# Fitting a nanobody to a bacterial DUF1905 protein

The starting design is a nanobody that the model cannot place reliably on its target, a bacterial DUF1905 domain-containing protein.

Target: MEFRFSGEIWHWRGPSPFYFVTMPEDQCRELHEVSAAVSYGWGCVPCTVTLGDTTWQTSMFPKDGRYLVPLKAKVRRAEDVDEGMVVDLRLAVSS

Starting nanobody: ELQLVESGGGLVQAGGSLTVSCAASGRTSSIVHSAWSRQAPGKERELVAGIRMIGNTIYADTVKGRFTISRDNAKNTLYLQMNSLKPEDTAMYYCAATGSFILRSLSDFDYWGQGTQVTVSG

In silico complex, binder last:
């Protein structure tokens, strides 16, 4: 299944600081309906994400009823994006 | 290089409590997922509890309500508080960590301790 959305890059200040984009609530509800089929009992959802010309594999982290998409430094440097910018993501979940 | 060392295992009576610890040294700032697993004699290794960089936790159904995973980032130490212990909790308990965001199974953990034995009698 595939999702497309825009979201603002935000910075988790700690512990273990990192950068995320939060999946929109309506798409989180759609994903939640099938999450048992696409997760492996760890609560995280493995996915392939595309931002601009960069595609990478990661897992979305569940938090407070939403899913967080981590943006590692290599991706942020390659696409020249940073905290506060709104980005467009394409995200594919294997099931 | 990341090293993990477990401690705190021992013999405990059924219904008792025990805390095991995992001290991490080396490249600890790169850890994304940490977990406790266990392996009883003649059985496959299984997940007990996990904690992620953002602090959210998961537990195996067999330990929910009895075990609590936590970490102290200042000490680079992962803990497992085990309460209401049962003979079936007897196992070697292993600490595991990975810097990879992709986690599908225990085989995706890159770093493992040597384990600490927990034996529950009674």
């Amino acid at each position: 299944m595939e999702f497309r959305f825009s979201g603002e890059i935000w910075h988790w200040r700690g512990p273990s600081p990192f950068y995320f984009v939060t999946m929109p609530e309506d798409q989180c509800r759609e994903l939640h309906e099938v999450s048992a089929a696409v997760s492996y009992g760890w609560g995280c959802v493995p996915c392939t994400v595309t931002l601009g010309d960069t595609t990478w594999q990661t897992s979305m982290f569940p938090k407070d009823g939403r899913y967080l998409v981590p943006l590692k430094a290599k991706v942020r440097r390659a696409e020249d994006v940073d905290e506060g910018m709104v980005v467009d993501l394409r995200l594919a979940v294997s099931s | 290089e990341l090293q993990l060392v477990e401690s705190g295992g021992g013999l405990v009576q059924a219904g008792g409590s025990l805390t095991v610890s995992c001290a991490a040294s080396g490249r600890t700032s790169s850890i994304v997922h940490s977990a406790w697993s266990r392996q009883a004699p003649g059985k496959e290794r299984e997940l007990v509890a996990g904690i992620r960089m953002i602090g959210n936790t998961i537990y195996a159904d067999t330990v929910k309500g009895r075990f609590t995973i936590s970490r102290d980032n200042a000490k680079n130490t992962l803990y497992l508080q085990m309460n209401s212990l049962k003979p079936e909790d007897t196992a070697m308990y292993y600490c595991a960590a990975t810097g990879s965001f992709i986690l599908r199974s225990l085989s995706d953990f890159d770093y493992w301790g040597q384990g600490t034995q927990v034996t529950v009698s009674g």

All structures and outcomes here are computed rather than measured, with each effect judged by comparing predicted interfaces.

Numbering runs sequentially along each chain, with no antibody scheme. Mutated residues are the nanobody's, and the residues they touch are the target's. Each mutant is made from the parent, the best design so far, and its mutations carry forward only if it scores higher.

## Mutant 1

Q: With no dependable contacts to go on, what follows from isoleucine 51 to methionine, isoleucine 54 to valine and isoleucine 58 to leucine, all in CDR2?

A: Predicted affinity increases, and this becomes the parent. Val54 packs against Trp12, Phe20 and Lys63, and its backbone hydrogen-bonds to Lys63. Leu58 rests on Trp42, which Met51 grazes. The reshaped hydrophobic side chains may together fit these rings better.

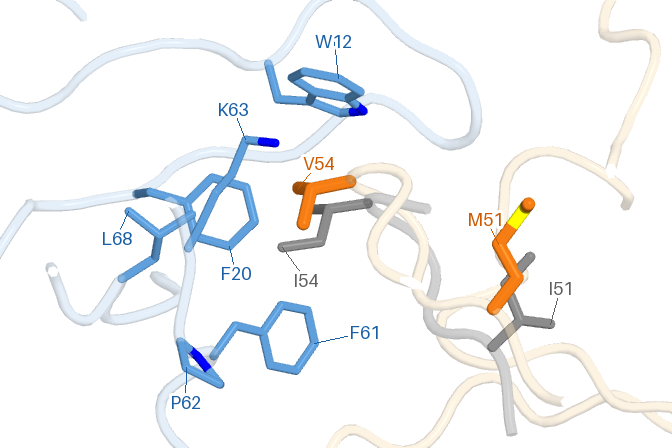
Isoleucine 54 to valine and isoleucine 51 to methionine, old side chains gray and new orange, with target Trp12, Phe20 and Lys63 in blue. The close-ups each come from a single predicted structure, whose polar contacts are dashed; a bond that most other predictions lack is treated as absent in the text.

## Mutant 2

Q: Nanobody Val54 sits against Trp12, Phe20 and Lys63, Asn56 hydrogen-bonds to the Pro62 backbone, and CDR3's Arg104 lies on Tyr40. What about valine 54 to tyrosine, asparagine 56 to valine and arginine 104 to phenylalanine?

A: The mutant scores far below the parent and has no reliable placement. Tyrosine may crowd its site, and valine cannot make asparagine's side-chain hydrogen bond.

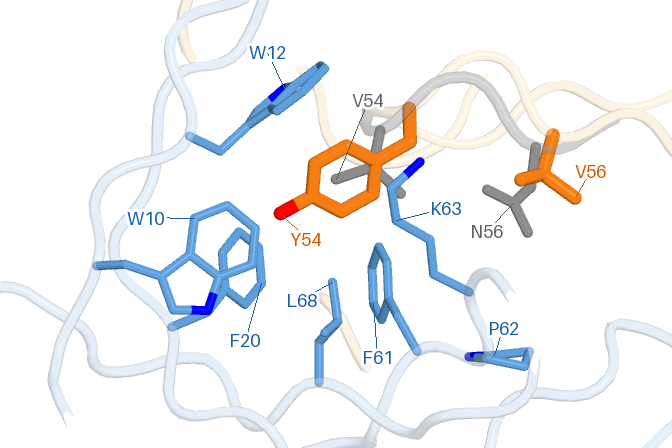
Valine 54 to tyrosine and asparagine 56 to valine, with target Trp12, Phe20 and Pro62.

## Mutant 3

Q: Suppose we change serine 29 to glutamine, methionine 53 to tryptophan and leucine 103 to isoleucine, one per CDR. The serine grazes Ser16, the methionine contacts Ser16, Phe18, Phe20 and Phe61, and the leucine meets Trp42. What happens?

A: Predicted affinity decreases, and the pose becomes uncertain. A rigid indole may fit among three phenylalanines less easily than flexible methionine.

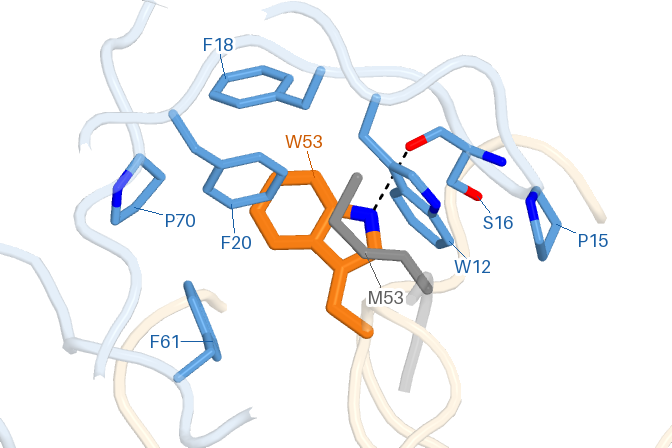
Methionine 53 to tryptophan, with target Phe18, Phe20 and Phe61.

## Mutant 4

Q: Nanobody Ile31 hydrogen-bonds through its backbone to Ser16, Met53 lies among the phenylalanines, and Arg104 touches Tyr40. How do isoleucine 31 to threonine, methionine 53 to phenylalanine and arginine 104 to phenylalanine fare?

A: They are predicted to diminish binding sharply. No trustworthy pose shows why, though rings may be poor substitutes for two flexible chains.

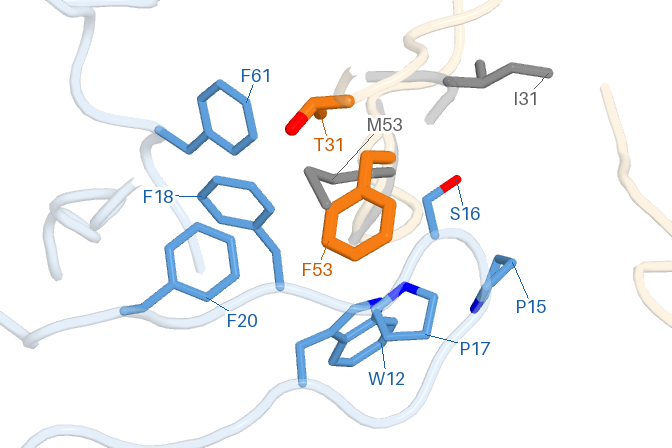
Methionine 53 to phenylalanine and isoleucine 31 to threonine, laid onto the parent's pose, with target Ser16, Phe18 and Phe20.

## Mutant 5

Q: Nanobody Ser29 brushes Ser16, Arg52 contacts Trp42 and Phe61 and bonds to the Trp42 backbone, and CDR3's Phe101 meets Phe18, Phe61 and Pro70. What of serine 29 to glutamine, arginine 52 to tyrosine and phenylalanine 101 to glutamine?

A: By the model, this mutant is less likely to bind. Its position is unresolved, but polar glutamine plausibly suits that hydrophobic patch less than phenylalanine does.

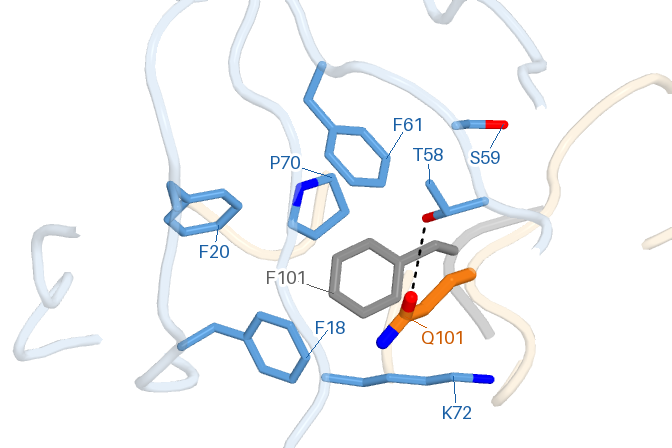
Phenylalanine 101 to glutamine, with target Phe18, Phe61 and Pro70.

## Mutant 6

Q: CDR1's Ser30 and Ile31 lie by Ser16, and CDR3's Leu103 leans on Trp42. What comes of serine 30 to glutamine, isoleucine 31 to histidine and leucine 103 to tyrosine?

A: Predicted affinity decreases greatly, with no settled pose. Tyrosine may be too bulky beside target Trp42, though the CDR1 mutations could also matter.

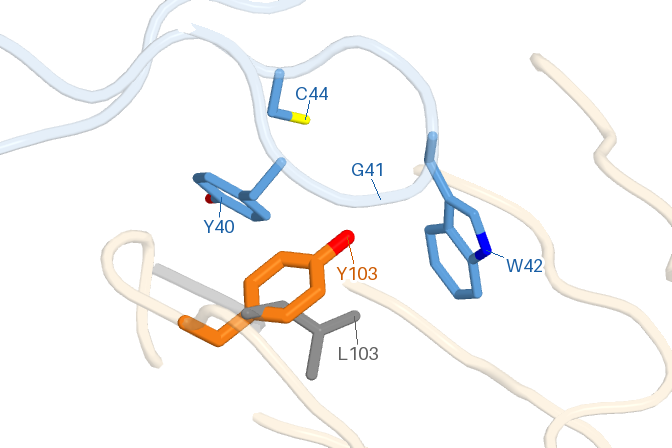
Leucine 103 to tyrosine, with target Tyr40 and Trp42.

## Mutant 7

Q: Take histidine 33 to leucine, serine 34 to threonine and methionine 53 to tryptophan. CDR1's histidine shares Phe61 with the methionine, while the serine skims Trp42. Which way does it go?

A: The set is predicted to destabilize the complex severely. The model finds no dependable arrangement, and crowding by tryptophan is again a possible cause.

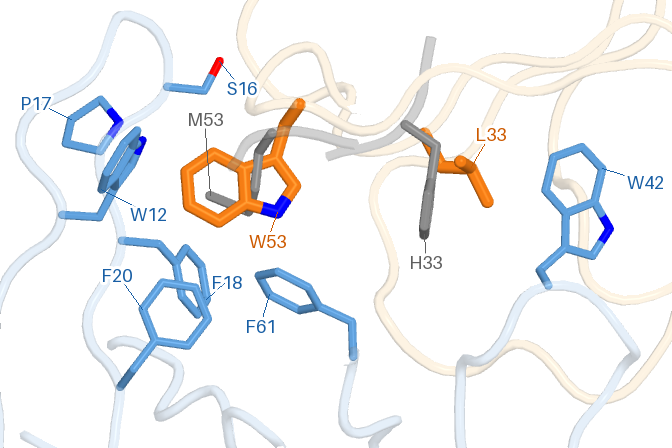
Methionine 53 to tryptophan and histidine 33 to leucine, with target Phe18, Trp42 and Phe61.

## Mutant 8

Q: Nanobody Met51 grazes Trp42, Val54 meets Trp12 and Phe20, and Phe101 meets Phe18, Phe61 and Pro70. What do methionine 51 to isoleucine, valine 54 to glycine and phenylalanine 101 to threonine do?

A: The mutant scores below the parent and cannot be placed with confidence. Shrinking two side chains probably sacrifices hydrophobic packing.

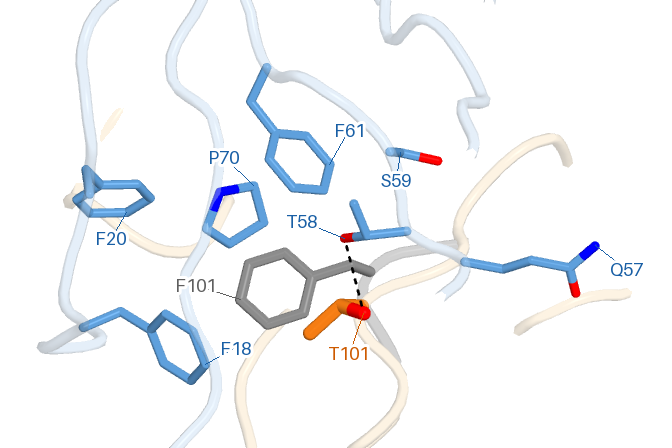
Phenylalanine 101 to threonine, with target Phe18, Phe61 and Pro70.

## Mutant 9

Q: Nanobody His33 touches Phe61, Leu103 touches Trp42, and Arg52 touches both while bonding to the Trp42 backbone. What about histidine 33 to phenylalanine, arginine 52 to aspartate and leucine 103 to alanine?

A: The set is predicted to boost binding greatly, and this becomes the parent. Phe33 spans Trp42, Cys44 and Phe61. Asp52 keeps both ring contacts without arginine's hydrogen bond, and the Ala103 backbone bonds to Trp42. Nanobody Asn56, Leu58 and Phe101 gain packing against Pro62, Gly41 and Thr58 respectively, while nanobody Ala35 and Leu47 leave Trp42. Two smaller side chains may let the new ring settle in, but no single mutation can take the credit.

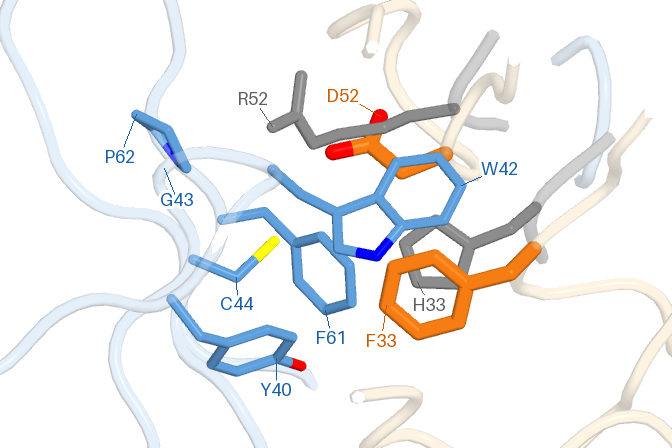
Arginine 52 to aspartate and histidine 33 to phenylalanine, with target Trp42, Cys44 and Phe61.

## Mutant 10

Q: Nanobody Phe33 now bridges Trp42, Cys44 and Phe61, Leu58 covers Gly41 and Trp42, and Phe101 contacts Phe18, Thr58, Phe61, Pro70 and Lys72. What follows from phenylalanine 33 to leucine, leucine 58 to arginine and phenylalanine 101 to methionine?

A: Predicted affinity decreases. Leu33 makes no lasting contact, Arg58 keeps only Gly41, and nanobody Ala103 loses its hydrogen bond. Met101 retains most partners but drops Lys72. A looser hold around target Trp42 is a likely reason.

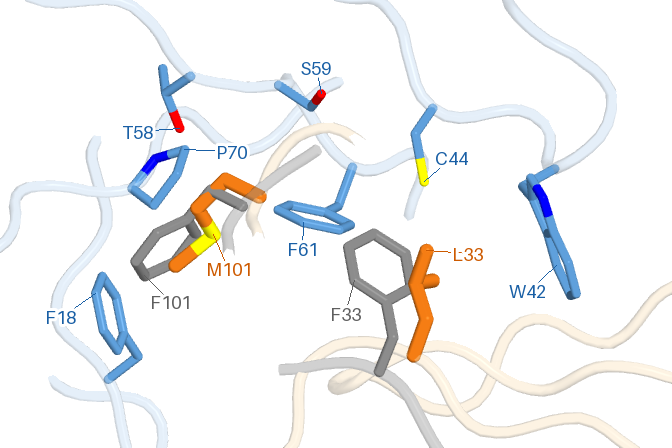
Phenylalanine 101 to methionine and phenylalanine 33 to leucine, with target Phe18, Trp42 and Phe61.

## Mutant 11

Q: Nanobody Phe33, Val54 and Phe101 all touch Phe61. How does the complex respond to phenylalanine 33 to leucine, valine 54 to glutamate and phenylalanine 101 to aspartate?

A: The model finds binding far less likely and offers no convincing pose. Burying two carboxylates against aromatic surfaces probably costs too much in lost hydration.

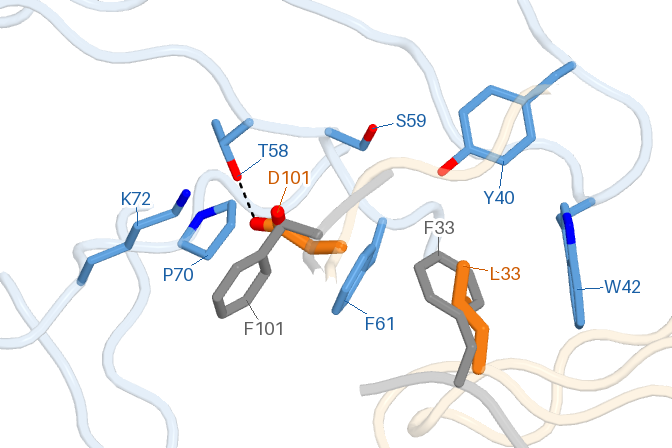
Phenylalanine 101 to aspartate and phenylalanine 33 to leucine, with target Trp42, Phe61 and Pro70.

## Mutant 12

Q: Nanobody Phe33, Met53 and Phe101 converge on Phe61, with Met53 also reaching Phe20. What of phenylalanine 33 to valine, methionine 53 to valine and phenylalanine 101 to methionine?

A: This scores far below the parent. Val33 keeps only Trp42, Val53 misses Phe20, and Met101 misses Lys72. The valines seem too short, and a new backbone bond from nanobody Thr28 to Ser16 does not compensate.

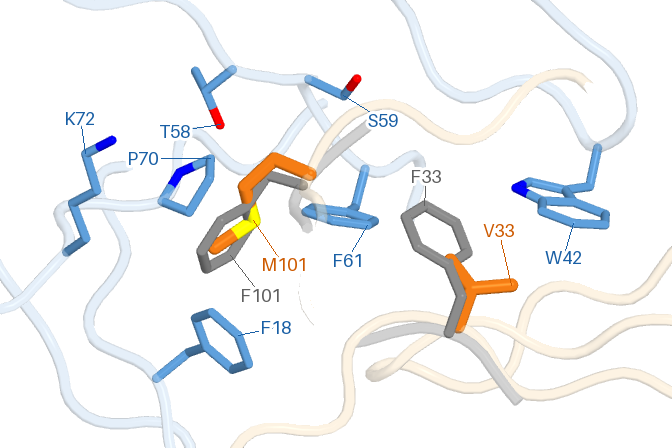
Phenylalanine 101 to methionine and phenylalanine 33 to valine, with target Trp42, Phe61 and Lys72.

## Mutant 13

Q: Nanobody Ile31 bonds to Ser16, Gly50 skims Trp42, and Val54 contacts Trp12, Phe20, Phe61 and Lys63. What do isoleucine 31 to valine, glycine 50 to serine and valine 54 to proline bring?

A: Predicted affinity decreases steeply. Ser50 rests against Trp42, but Pro54 loses Phe20 and Lys63, and nanobody Val31 and Met53 both leave Ser16. Proline's constrained backbone may distort CDR2.

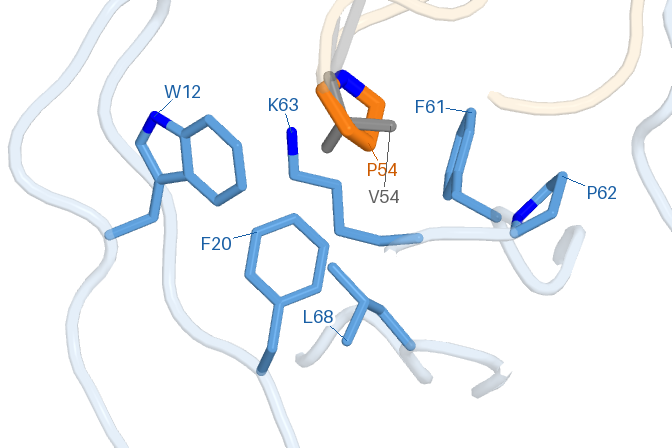
Valine 54 to proline, with target Trp12, Phe20 and Lys63.

## Mutant 14

Q: Nanobody Asp52 and Leu58 lie against Trp42, and the Ala103 backbone bonds to it. How do aspartate 52 to phenylalanine, leucine 58 to valine and alanine 103 to isoleucine fare?

A: They are predicted to destabilize the complex. Phe52 takes up Cys44, Phe61 and Pro62, while nanobody Phe33 loses the first two, suggesting competition for space. Val58 loses Gly41, and Ile103 trades the hydrogen bond for packing.

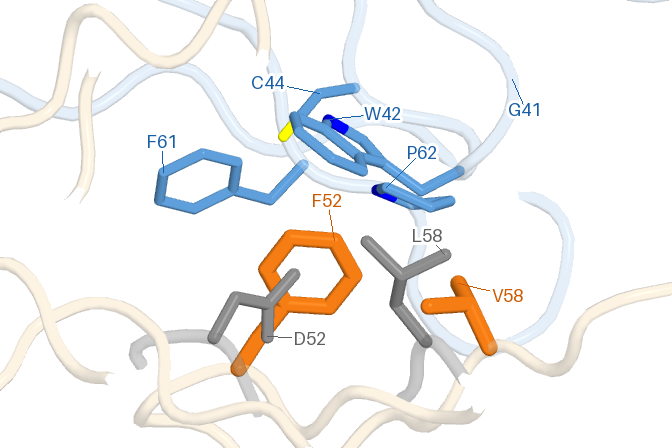
Aspartate 52 to phenylalanine and leucine 58 to valine, with target Trp42, Cys44 and Phe61.

## Mutant 15

Q: Nanobody Met53 touches Ser16 and three phenylalanines, while Leu58 and Ala103 meet Trp42. What happens with methionine 53 to asparagine, leucine 58 to valine and alanine 103 to isoleucine?

A: Binding is predicted to diminish greatly. Asn53 hydrogen-bonds to the Ser16 backbone and keeps Phe61, but gives up Phe18 and Phe20. Val58 and Ile103 still touch Trp42. The polar bond apparently cannot replace the lost hydrophobic packing.

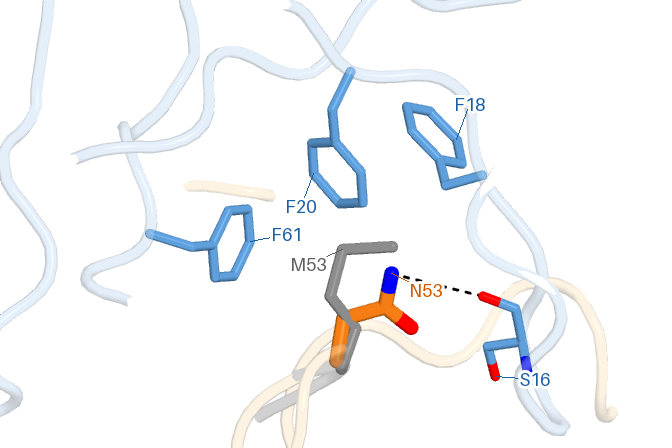
Methionine 53 to asparagine, with target Ser16, Phe18, Phe20 and Phe61.

## Mutant 16

Q: Nanobody Phe33 and Val54 both contact Phe61, and Gly50 brushes Trp42. What about phenylalanine 33 to isoleucine, glycine 50 to phenylalanine and valine 54 to leucine?

A: The mutant scores far below the parent, with no clear pose. All three replacements are hydrophobic, so shape is the likelier problem, perhaps a ring where glycine left little room.

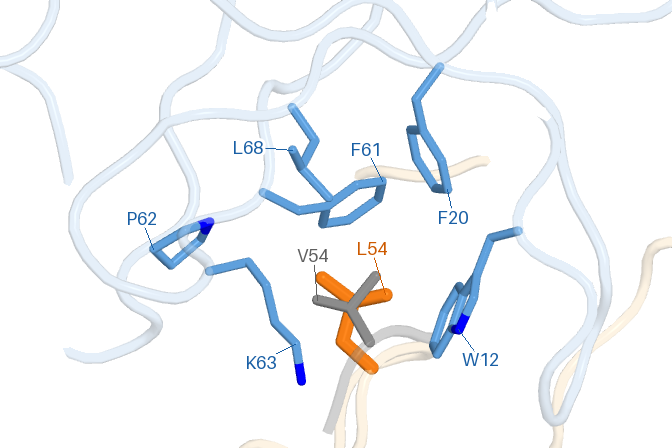
Valine 54 to leucine, with target Trp12, Phe20 and Phe61.

## Mutant 17

Q: Nanobody Met51 grazes Trp42, Met53 sits among the phenylalanines, and CDR3's Ser107 has no consistent partner. What follows from methionine 51 to isoleucine, methionine 53 to asparagine and serine 107 to alanine?

A: By the model, binding is less likely. Asn53 retains only Phe18, while Ile51 and Ala107 remain peripheral. Lost methionine packing probably outweighs a new backbone bond from nanobody Ala103 to Tyr40.

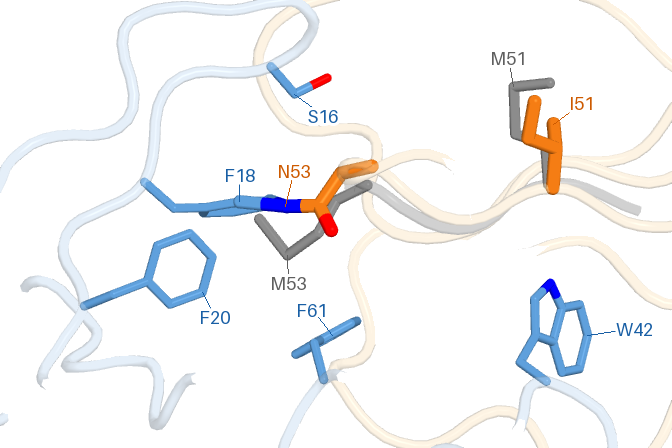
Methionine 53 to asparagine and methionine 51 to isoleucine, with target Phe18, Phe20 and Trp42.

## Mutant 18

Q: Consider phenylalanine 33 to alanine, methionine 53 to isoleucine and phenylalanine 101 to serine, which alter a Phe61 contact in every CDR. What do you expect?

A: Predicted affinity decreases sharply, and the placement becomes unreliable. Removing two rings probably leaves too little surface to cover the target's aromatic patch.

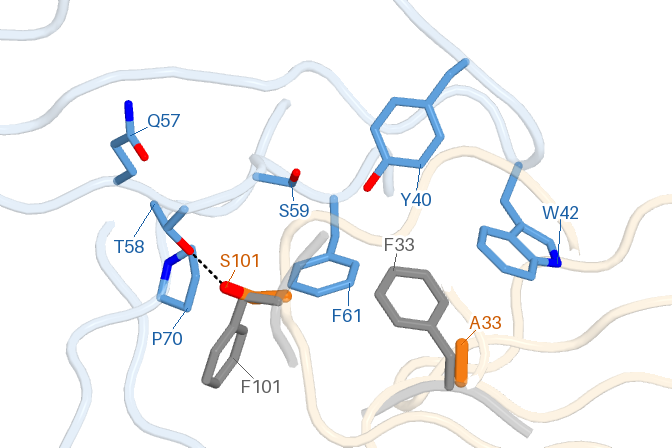
Phenylalanine 101 to serine and phenylalanine 33 to alanine, with target Trp42, Phe61 and Pro70.

## Mutant 19

Q: In CDR2, Met51 skims Trp42, Asp52 contacts Trp42 and Phe61, and Leu58 covers Gly41 and Trp42. What comes of methionine 51 to isoleucine, aspartate 52 to phenylalanine and leucine 58 to valine?

A: The set is predicted to destabilize the complex strongly. Phe52 meets Trp42, Cys44 and Pro62 but loses Phe61, Val58 loses Gly41, and Ile51 has no steady partner. Nanobody Phe101 also leaves Lys72, so the added ring may shift the interface.

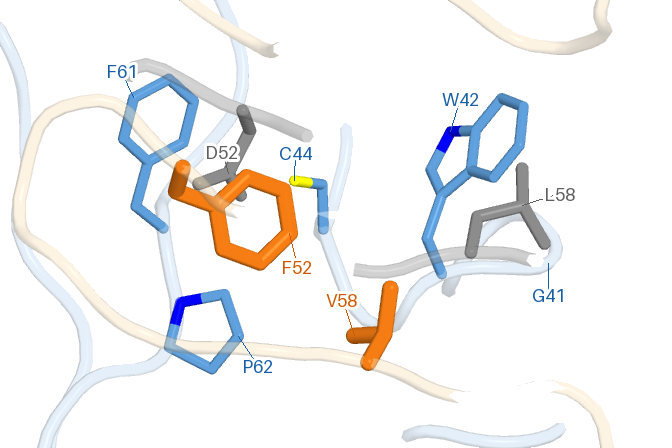
Aspartate 52 to phenylalanine and leucine 58 to valine, with target Gly41, Trp42 and Pro62.

## What this target wants

Mutant 9 is the best design, carrying Phe33, Met51, Asp52, Val54, Leu58 and Ala103. It scores far above the start, though its predicted interface is only moderately confident.

Final nanobody: ELQLVESGGGLVQAGGSLTVSCAASGRTSSIVFSAWSRQAPGKERELVAGMDMVGNTLYADTVKGRFTISRDNAKNTLYLQMNSLKPEDTAMYYCAATGSFIARSLSDFDYWGQGTQVTVSG

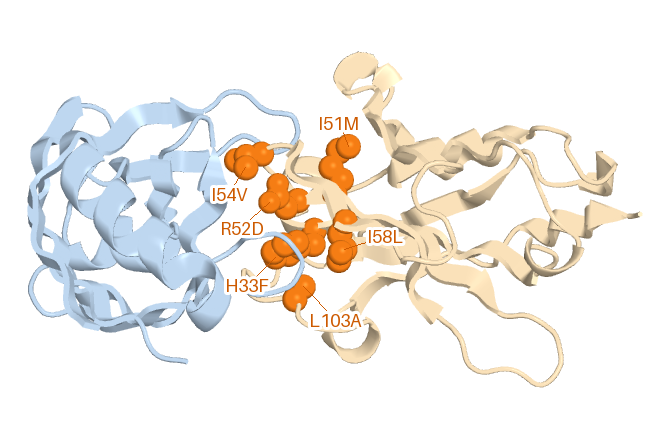
The final complex, target pale blue and nanobody pale orange, with side chains that differ from the start as orange spheres.

The predictions favor a closely fitted hydrophobic surface over target Phe61, Phe18, Phe20, Trp12 and Trp42. On the nanobody, that means phenylalanines at 33 and 101, flexible methionine at 53, compact valine at 54 and leucine at 58. Beside target Trp42, they favor the modest size of aspartate at 52 and alanine at 103.

Hydrogen bonds involving backbone complete the fit, linking nanobody Ile31, Asn56, Phe101 and Ala103 to target Ser16, Pro62, Ser59 and Trp42 respectively.

Because the mutations come in groups, each preference is an inference. With that caution, the predictions favor avoiding rings at nanobody positions 52 to 54, polar replacements at 53, 54 or 101, and loss of the ring at 33 or 101.